The target is a bacterial CBS domain-containing protein: MKTVRDVLNATGNEIISIAPHATVFEALRLLARKNVGAVLVMEGDRLVGIMSERDYARKVIMRGKSSKDTPVREIMTSQVLVVTPGSSLEDCMALMADKNIRHLPVVKEGEVSGVISIRDVVKALVAEKRRG

The starting antibody Fv, with its heavy and light chains each numbered sequentially: VH: QVQLVQSGAEVKKPGASVKVSCKGSGYTFTEYFMHWVRQAPGQRLEWIGEIFPDSGNTKYNQKFKGRVTLTVDISASTAYMELSSLRSEDTAVYYCARSHGAIPSSYFDIWGQGTLVTVSS VL: DVVMTQSPLSLPVTPGEPASISCRSSQSLLYSKNINLLNWYLQKPGQSPQLLIYGASNRASGVPDRFSGSGSGTDFTLKISRVEAEDVGVYYCMQSLQFPLTFGQGTKVEIK

The two are predicted to dock like this:
Amino acid sequence: MKTVRDVLNATGNEIISIAPHATVFEALRLLARKNVGAVLVMEGDRLVGIMSERDYARKVIMRGKSSKDTPVREIMTSQVLVVTPGSSLEDCMALMADKNIRHLPVVKEGEVSGVISIRDVVKALVAEKRRG
Amino acid sequence: QVQLVQSGAEVKKPGASVKVSCKGSGYTFTEYFMHWVRQAPGQRLEWIGEIFPDSGNTKYNQKFKGRVTLTVDISASTAYMELSSLRSEDTAVYYCARSHGAIPSSYFDIWGQGTLVTVSS
Amino acid sequence: DVVMTQSPLSLPVTPGEPASISCRSSQSLLYSKNINLLNWYLQKPGQSPQLLIYGASNRASGVPDRFSGSGSGTDFTLKISRVEAEDVGVYYCMQSLQFPLTFGQGTKVEIK
């Protein structure tokens, strides 16, 4: 596999999202139900943030806050870095490593079309090398 | 068919206020940001602000700080822009526009027909 | 505020010939690799603006393929490969990277 599009085609491109005013508890339930490590935070079609299990651990638990009383917008990453379906997996790895992030939303023609994780990218890169 | 229909032209005196309406139809009103943009005669387009109808959250161009208020009536699928303390330089065509796109304030895909506001003594 | 500068401000054209409009921003509009937050609008005489190009190079729905956008960072170009009479009007670039959103001065395209 060579691109983000190839990874999404293999793993799926369901958009798992939540509103910024929803509670962290609601977001955690969504993460668990969908078996994913991050959710997109959206206002309509606008991507306003991303919230991960890592954000919960560091910004809620470690700060003594309640997930039931904390809105997602309070702990989400609001300066969201994105990639496109044509982005190479090597560029995604470089970006994730440089910025210390594990998930990248994929934007196609101005719309969110998926999310990729570092695990997905690594698995695809490892599979590509073993074929060669 | 998605469209934005604005209220009619207004003539105001300096110091007055004006409230322009923008009714959206053919789409889910609460799912898209609504923007307001104006164009004075012979001048470039100028962004005034935005509102997200579902939350009522707003962001304003600081040039208009304290004089502009954006509101919505969700049940009527209508956005409002109120501009107070009018000056002659506020004479312009005022547009509402719906934004589309995942990146904040990406682009305006549907525009209203415009509302001429004339401020004259 | 990000300053948007267009050139030329007036562009007389002959139908059937190409046209090119430049837009320059005071700051880079690169949001992410290959994503530039630069849009183009056309305001035909007596009409409201209409979207032509978003994200520097993506044509909006219903926009003919004679329109194309290019550029990255601070320098962007709108090209019309073969100008038609219906293409007259004022063309605006807009940046959507930072609030307030800002437009260029406009380029008036007219038949000579």
């Amino acid at each position: 596999m060579k691109t983000v599009r190839d990874v999404l085609n293999a793993t799926g491109n369901e958009i798992i999202s939540i509103a910024p005013h929803a509670t962290v508890f609601e977001a955690l339930r969504l993460l668990a139900r969908k078996n994913v490590g991050a959710v997109l935070v959206m206002e309509g079609d606008r991507l306003v943030g991303i919230m991960s299990e890592r954000d919960y651990a560091r910004k809620v638990i470690m700060r003594g806050k309640s997930s039931k009383d904390t809105p997602v917008r309070e702990i989400m990453t609001s300066q969201v870095l994105v990639v496109t379906p044509g982005s190479s997996l090597e560029d995604c790895m470089a970006l994730m490593a440089d910025k210390n992030i594990r998930h990248l939303p994929v934007v196609k023609e101005g719309e969110v079309s998926g999310v990729i994780s570092i695990r997905d990218v690594v698995k695809a890169l490892v599979a590509e090398k073993r074929r060669g | 068919q998605v469209q934005l229909v604005q209220s009619g032209a207004e003539v105001k005196k300096p110091g007055a206020s004006v409230k322009v309406s923008c009714k959206g139809s053919g789409y889910t009103f609460t799912e898209y940001f609504m923007h307001w943009v104006r164009q004075a005669p012979g001048q470039r387009l100028e962004w005034i602000g935005e509102i997200f109808p579902d939350s009522g959250n707003t962001k304003y161009n600081q040039k208009f700080k304290g004089r502009v208020t954006l509101t919505v009536d969700i049940s009527a699928s209508t956005a409002y822009m109120e501009l107070s303390s009018l000056r002659s330089e506020d004479t312009a065509v005022y547009y509402c526009a719906r934004s589309h796109g995942a990146i904040p304030s990406s682009y305006f895909d549907i525009w209203g027909q415009g509302t001429l506001v004339t401020v004259s003594s | 505020d990000v300053v948007m500068t267009q050139s030329p401000l007036s562009l007389p054209v002959t139908p059937g010939e190409p046209a090119s409009i430049s837009c320059r921003s005071s700051q880079s509009l690169l949001y992410s690799k290959n994503i530039n937050l630069l849009n183009w609008y056309l305001q035909k005489p007596g009409q409201s603006p209409q979207l032509l190009i978003y994200g520097a190079s993506n044509r909006a729905s219903g926009v003919p393929d004679r329109f194309s956008g290019s550029g990255s960072g601070t320098d962007f170009t709108l090209k019309i490969s073969r100008v038609e009479a219906e293409d007259v009007g004022v063309y605006y670039c807009m940046q959507s990277l930072q609030f307030p959103l800002t437009f260029g001065q406009g380029t008036k395209v007219e038949i000579k």

All structures and binding effects described here are computed predictions, and none has been measured.

The first design makes the change I35T in light CDR-L1, where Ile35 rests against target Thr84. The modelled interface deteriorates sharply, and no reliable pose emerges. Threonine is smaller and more polar, so a loss of hydrophobic cover is a plausible cause. The parent sequence, meaning the best design so far, keeps isoleucine.

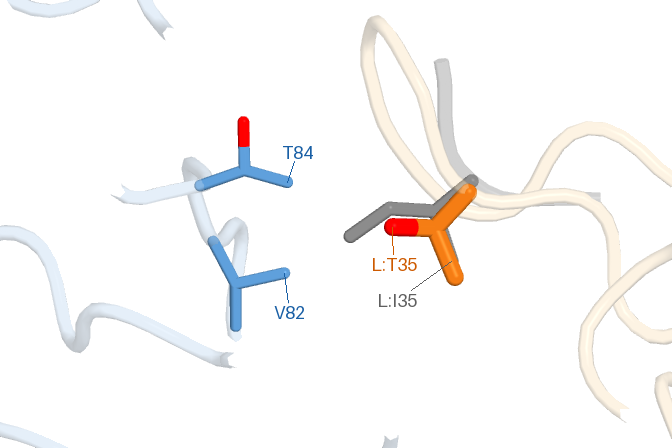
Light I35T is overlaid on the parent pose near target Val82 and Thr84, with the old side chain gray, the new one orange and target residues blue. Here and below, any dashes link polar atoms that lie close in one sampled model; some don't hold up in repeat predictions, and the text doesn't count them.

Heavy Y32H replaces a CDR-H1 tyrosine that lies against target Asp45. This change is expected to enhance affinity and is carried forward. His32 only grazes Asp45, but neighbouring heavy Glu31 gains a backbone-to-backbone hydrogen bond with it. The smaller ring may let the loop settle closer.

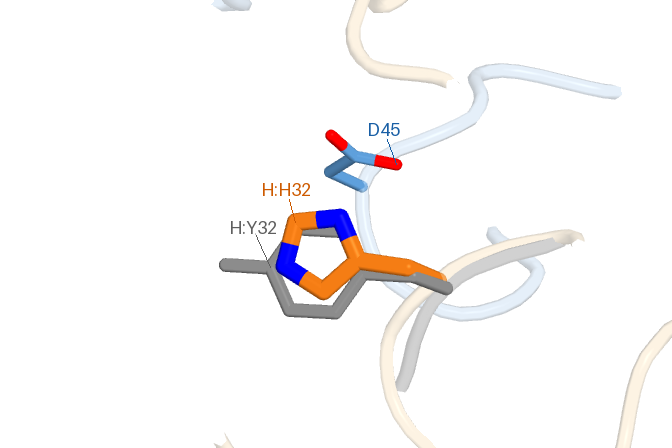
Heavy Y32H is shown with target Asp45.

In CDR-H3, heavy G101L puts a side chain on a glycine whose backbone hydrogen-bonds to target Asp45. It is predicted to diminish binding greatly, and glycine stays. The antibody cannot be placed with confidence, probably because leucine lacks room or disfavors the backbone shape needed here.

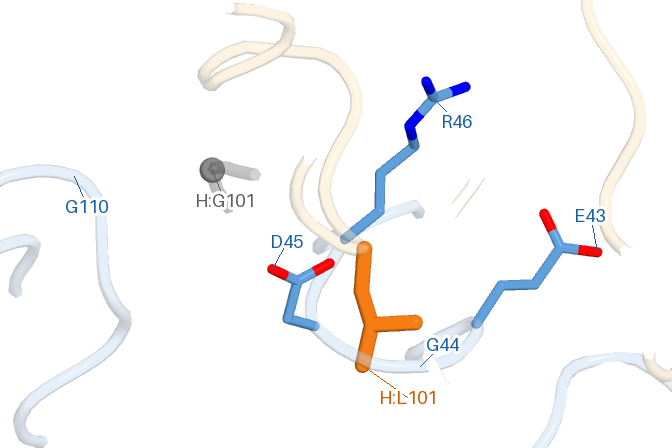
Heavy G101L is overlaid on the parent pose beside target Glu43 through Arg46 and Gly110.

Heavy S99G trims a serine in the same loop that only brushes target Asp45 and Arg46. The modelled interface improves, making this the new parent sequence. Gly99 itself hardly reaches Asp45, but heavy Ile103 now meets target Leu47, and heavy Ser106 hydrogen-bonds to target Arg46. The heavy Glu31 bond is lost, as is the packing of light Ser32 against target Val82. Glycine's flexibility may allow CDR-H3 to seat better.

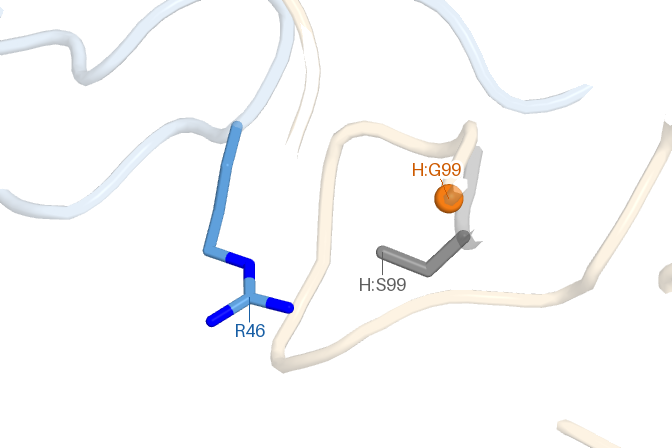
Heavy S99G is shown with target Arg46.

Heavy Asn57 in CDR-H2 hydrogen-bonds to target Glu43, and N57G removes its side chain. Predicted binding is essentially unchanged, so the parent sequence stands. Gly57 makes no lasting contact, which suggests that the bond was worth little more than the bonds both partners can make with water.

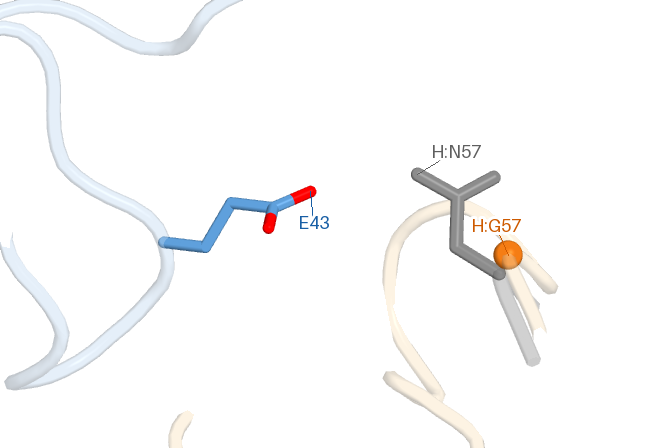
Heavy N57G appears beside target Glu43.

Light Y31I changes a CDR-L1 tyrosine that hydrogen-bonds to the backbone of target Val80 and leans on Val82. The design is expected to reduce affinity severely and is set aside. Ile31 holds no steady contact with the target. Hydrophobicity alone seems insufficient without the ring's reach and its hydroxyl.

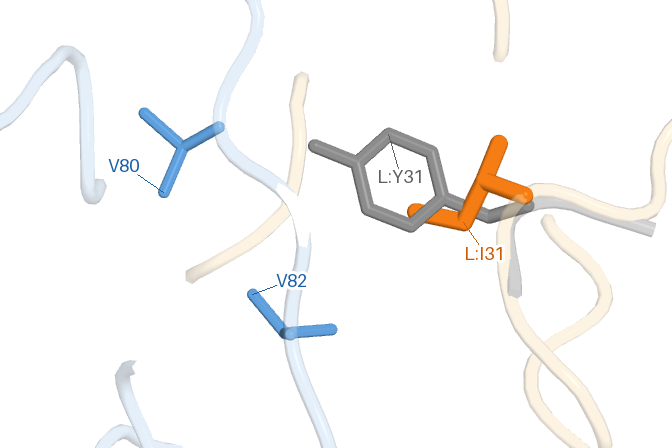
Light Y31I is shown with target Val80 and Val82.

Heavy S55E puts an acid in CDR-H2, where serine makes only glancing contact with target Glu43. The modelled interface deteriorates, and serine is retained. Glu55 packs against and hydrogen-bonds to target His21 and forms a salt bridge with target Arg73, but it also sits close to Glu43. Repulsion between the carboxylates likely outweighs the new contacts.

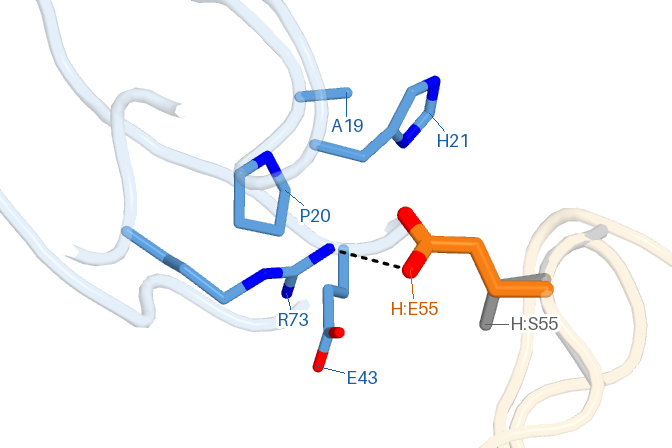
Heavy S55E is shown among target Ala19, Pro20, His21, Glu43 and Arg73.

Heavy H100K replaces a CDR-H3 histidine that hydrogen-bonds to target Asp45 and Glu111 and packs against the latter. The change is predicted to boost binding and joins the parent sequence. Lys100 only skims those acids, while light Asn58 gains contact with target Glu109. The direct contacts explain little, but a full positive charge could attract this acidic patch without a fixed partner.

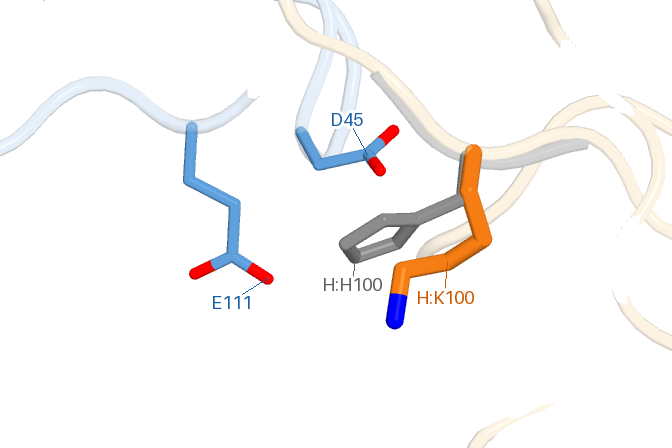
Heavy H100K appears with target Asp45 and Glu111.

At the same position, heavy K100P exchanges that lysine, loosely touching target Asp45 and Glu111, for proline. Expected affinity falls steeply, so lysine remains. There is no dependable pose to inspect. Proline removes the charge and the backbone NH and restricts the main chain, any of which might unseat the loop.

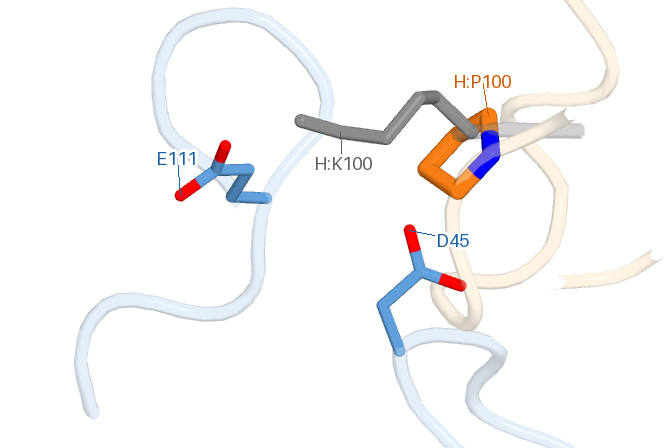
Heavy K100P is overlaid on the parent pose near target Asp45 and Glu111.

Light I35F enlarges the isoleucine that now rests on target Thr84 and Val107. The modelled interface holds level, and the change is not adopted. Phe35 keeps those contacts and adds target Val82 and Val83. However, light Lys33 loses its salt bridge to target Asp91, heavy Ile103 leaves target Leu47, and light Asn58 leaves target Glu109. A larger hydrophobe appears to fit, with local gains offset elsewhere.

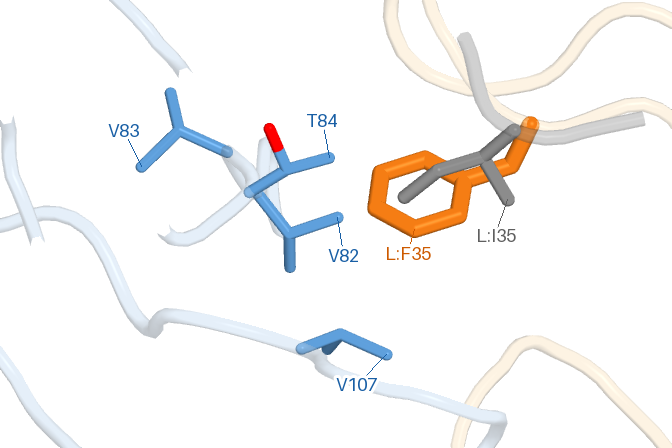
Light I35F is shown with target Val82, Val83, Thr84 and Val107.

Light Y54A strips the ring from a framework tyrosine that lies against target Glu109 and hydrogen-bonds to its backbone. Affinity is expected to stay about the same, and the parent sequence is kept. Ala54 has no persistent contact, but heavy Lys100 gains a salt bridge to target Glu111, which may compensate.

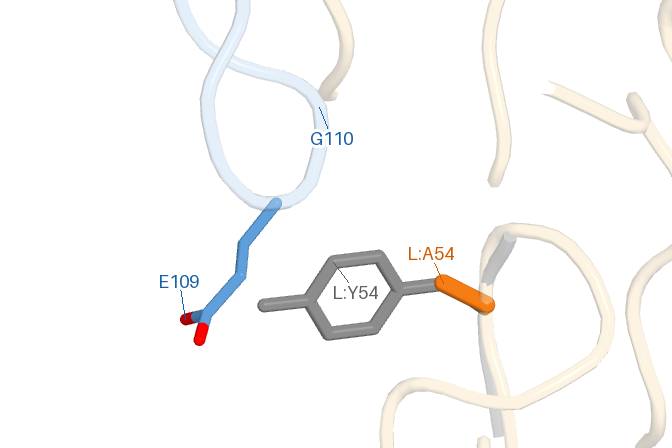
Light Y54A appears beside target Glu109 and Gly110.

Heavy F52Y adds a hydroxyl to the CDR-H2 ring that covers target Glu43 and Gly44. This leaves predicted binding much as it was, and phenylalanine stays. Tyr52 preserves the packing and hydrogen-bonds to the Gly44 backbone. Heavy Glu31 regains its bond with target Asp45, and heavy Lys100 pairs with target Glu111. These polar gains may only repay the cost of shedding water.

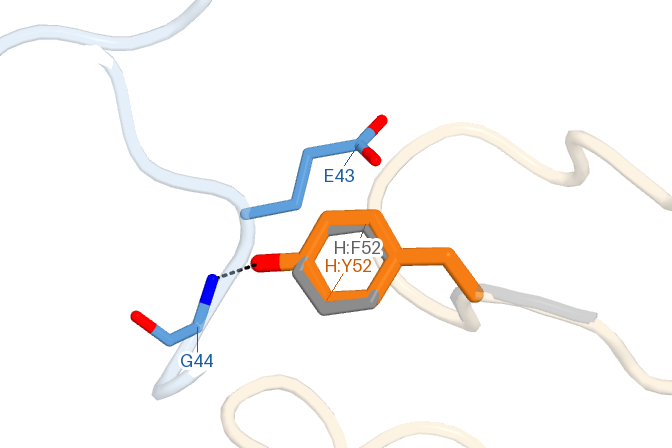
Heavy F52Y is shown with target Glu43 and Gly44.

Heavy Phe33 in CDR-H1 lies across target Glu43 and Arg46, and F33N turns it into a small amide. The modelled interface deteriorates badly, and the design is dropped. Asn33 scarcely reaches Arg46, heavy Phe52 shifts from target Gly44 to Arg46, and light Tyr54 and Asn58 respectively lose their hydrogen bond and packing with target Glu109. New bonds from heavy Glu31 and His32 to target Asp45 do not make up the difference. The ring probably both covers Arg46 and keeps its own neighbours in register.

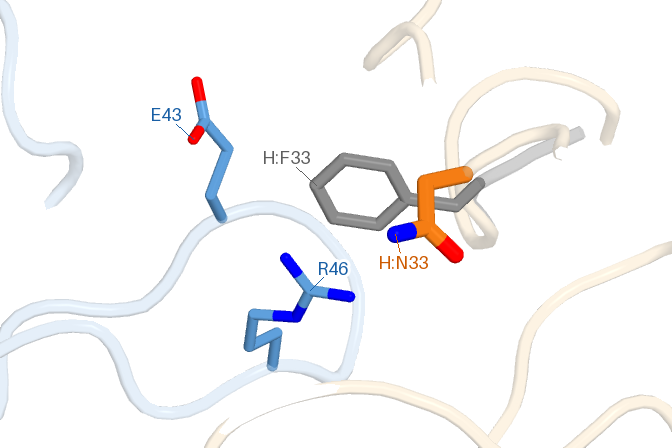
Heavy F33N appears with target Glu43 and Arg46.

Heavy A102Y enlarges a CDR-H3 alanine that touches target Glu111 and makes backbone-to-backbone hydrogen bonds with target Leu47 and Gly110. It is predicted to diminish binding substantially, so alanine is kept. Tyr102 packs against target Val107, Gly110 and Glu111 and retains the Leu47 bond, but loses the bond to Gly110. Its bulk likely wedges the backbones apart there.

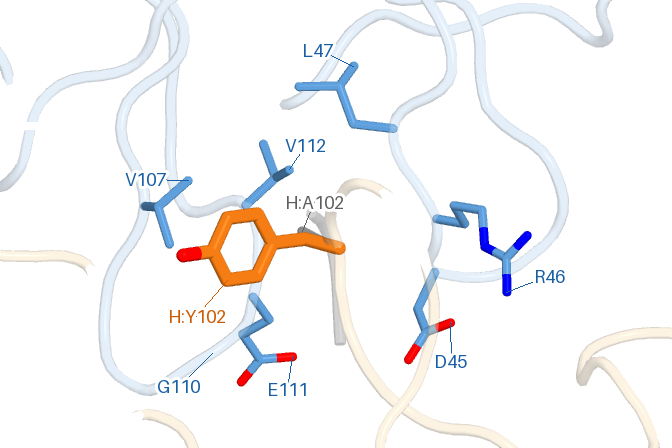
Heavy A102Y is shown among target Asp45 through Leu47, Val107, and Gly110 through Val112.

Light Y54H substitutes a smaller ring for the tyrosine that contacts target Glu109 and bonds to its backbone. The modelled interface is about as good as before, and the parent sequence is unchanged. His54 keeps the packing without the hydrogen bond. Heavy Lys100 gains a salt bridge to target Glu111, while light Ser32 loses its bond to the target Val82 backbone. As with alanine, the tyrosine's hydrogen bond looks dispensable.

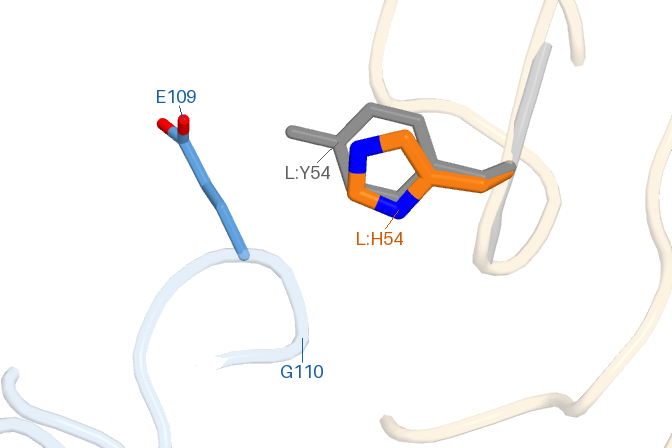
Light Y54H is shown with target Glu109 and Gly110.

The best design overall carries heavy Y32H, S99G and H100K, has a confidently modelled interface, and is predicted to bind far better than the start: VH: QVQLVQSGAEVKKPGASVKVSCKGSGYTFTEHFMHWVRQAPGQRLEWIGEIFPDSGNTKYNQKFKGRVTLTVDISASTAYMELSSLRSEDTAVYYCARGKGAIPSSYFDIWGQGTLVTVSS VL: DVVMTQSPLSLPVTPGEPASISCRSSQSLLYSKNINLLNWYLQKPGQSPQLLIYGASNRASGVPDRFSGSGSGTDFTLKISRVEAEDVGVYYCMQSLQFPLTFGQGTKVEIK

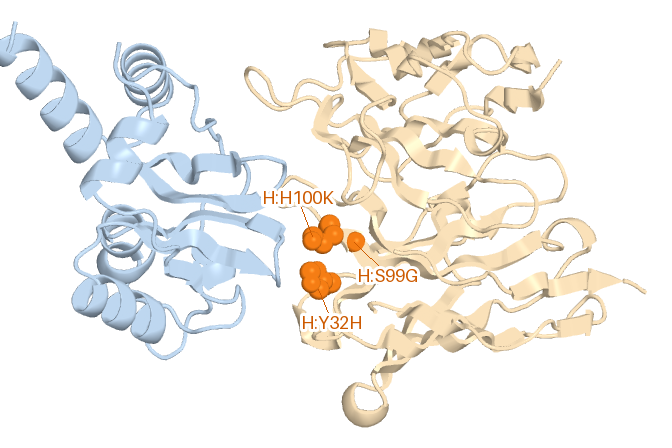
The whole final complex shows the target in pale blue and the antibody in pale orange, with side chains that differ from the start as orange spheres.

The predictions favor a binder that brings its CDR-H3 backbone right up to target Asp45, Leu47 and Gly110. That calls for small residues, with glycine at heavy 99 and 101 and alanine at 102, and for lysine at heavy 100 near the acidic patch. Around target Arg46, they favor an aromatic ring at heavy 33, accompanied by a salt bridge from heavy Glu50, which is never varied. Histidine is preferred to tyrosine at heavy 32. On the light chain, the target surface from Val80 to Thr84 is best matched by tyrosine at 31 and a sizeable hydrophobe at 35.

Heavy 52, heavy 57 and light 54 tolerate the changes tried. The predictions argue against bulk at heavy 101 or 102, proline at heavy 100, an acid at heavy 55 beside target Glu43, and small polar replacements at heavy 33 or light 35. Throughout, close backbone fit and complementary charge appear to matter more than simply adding contacts.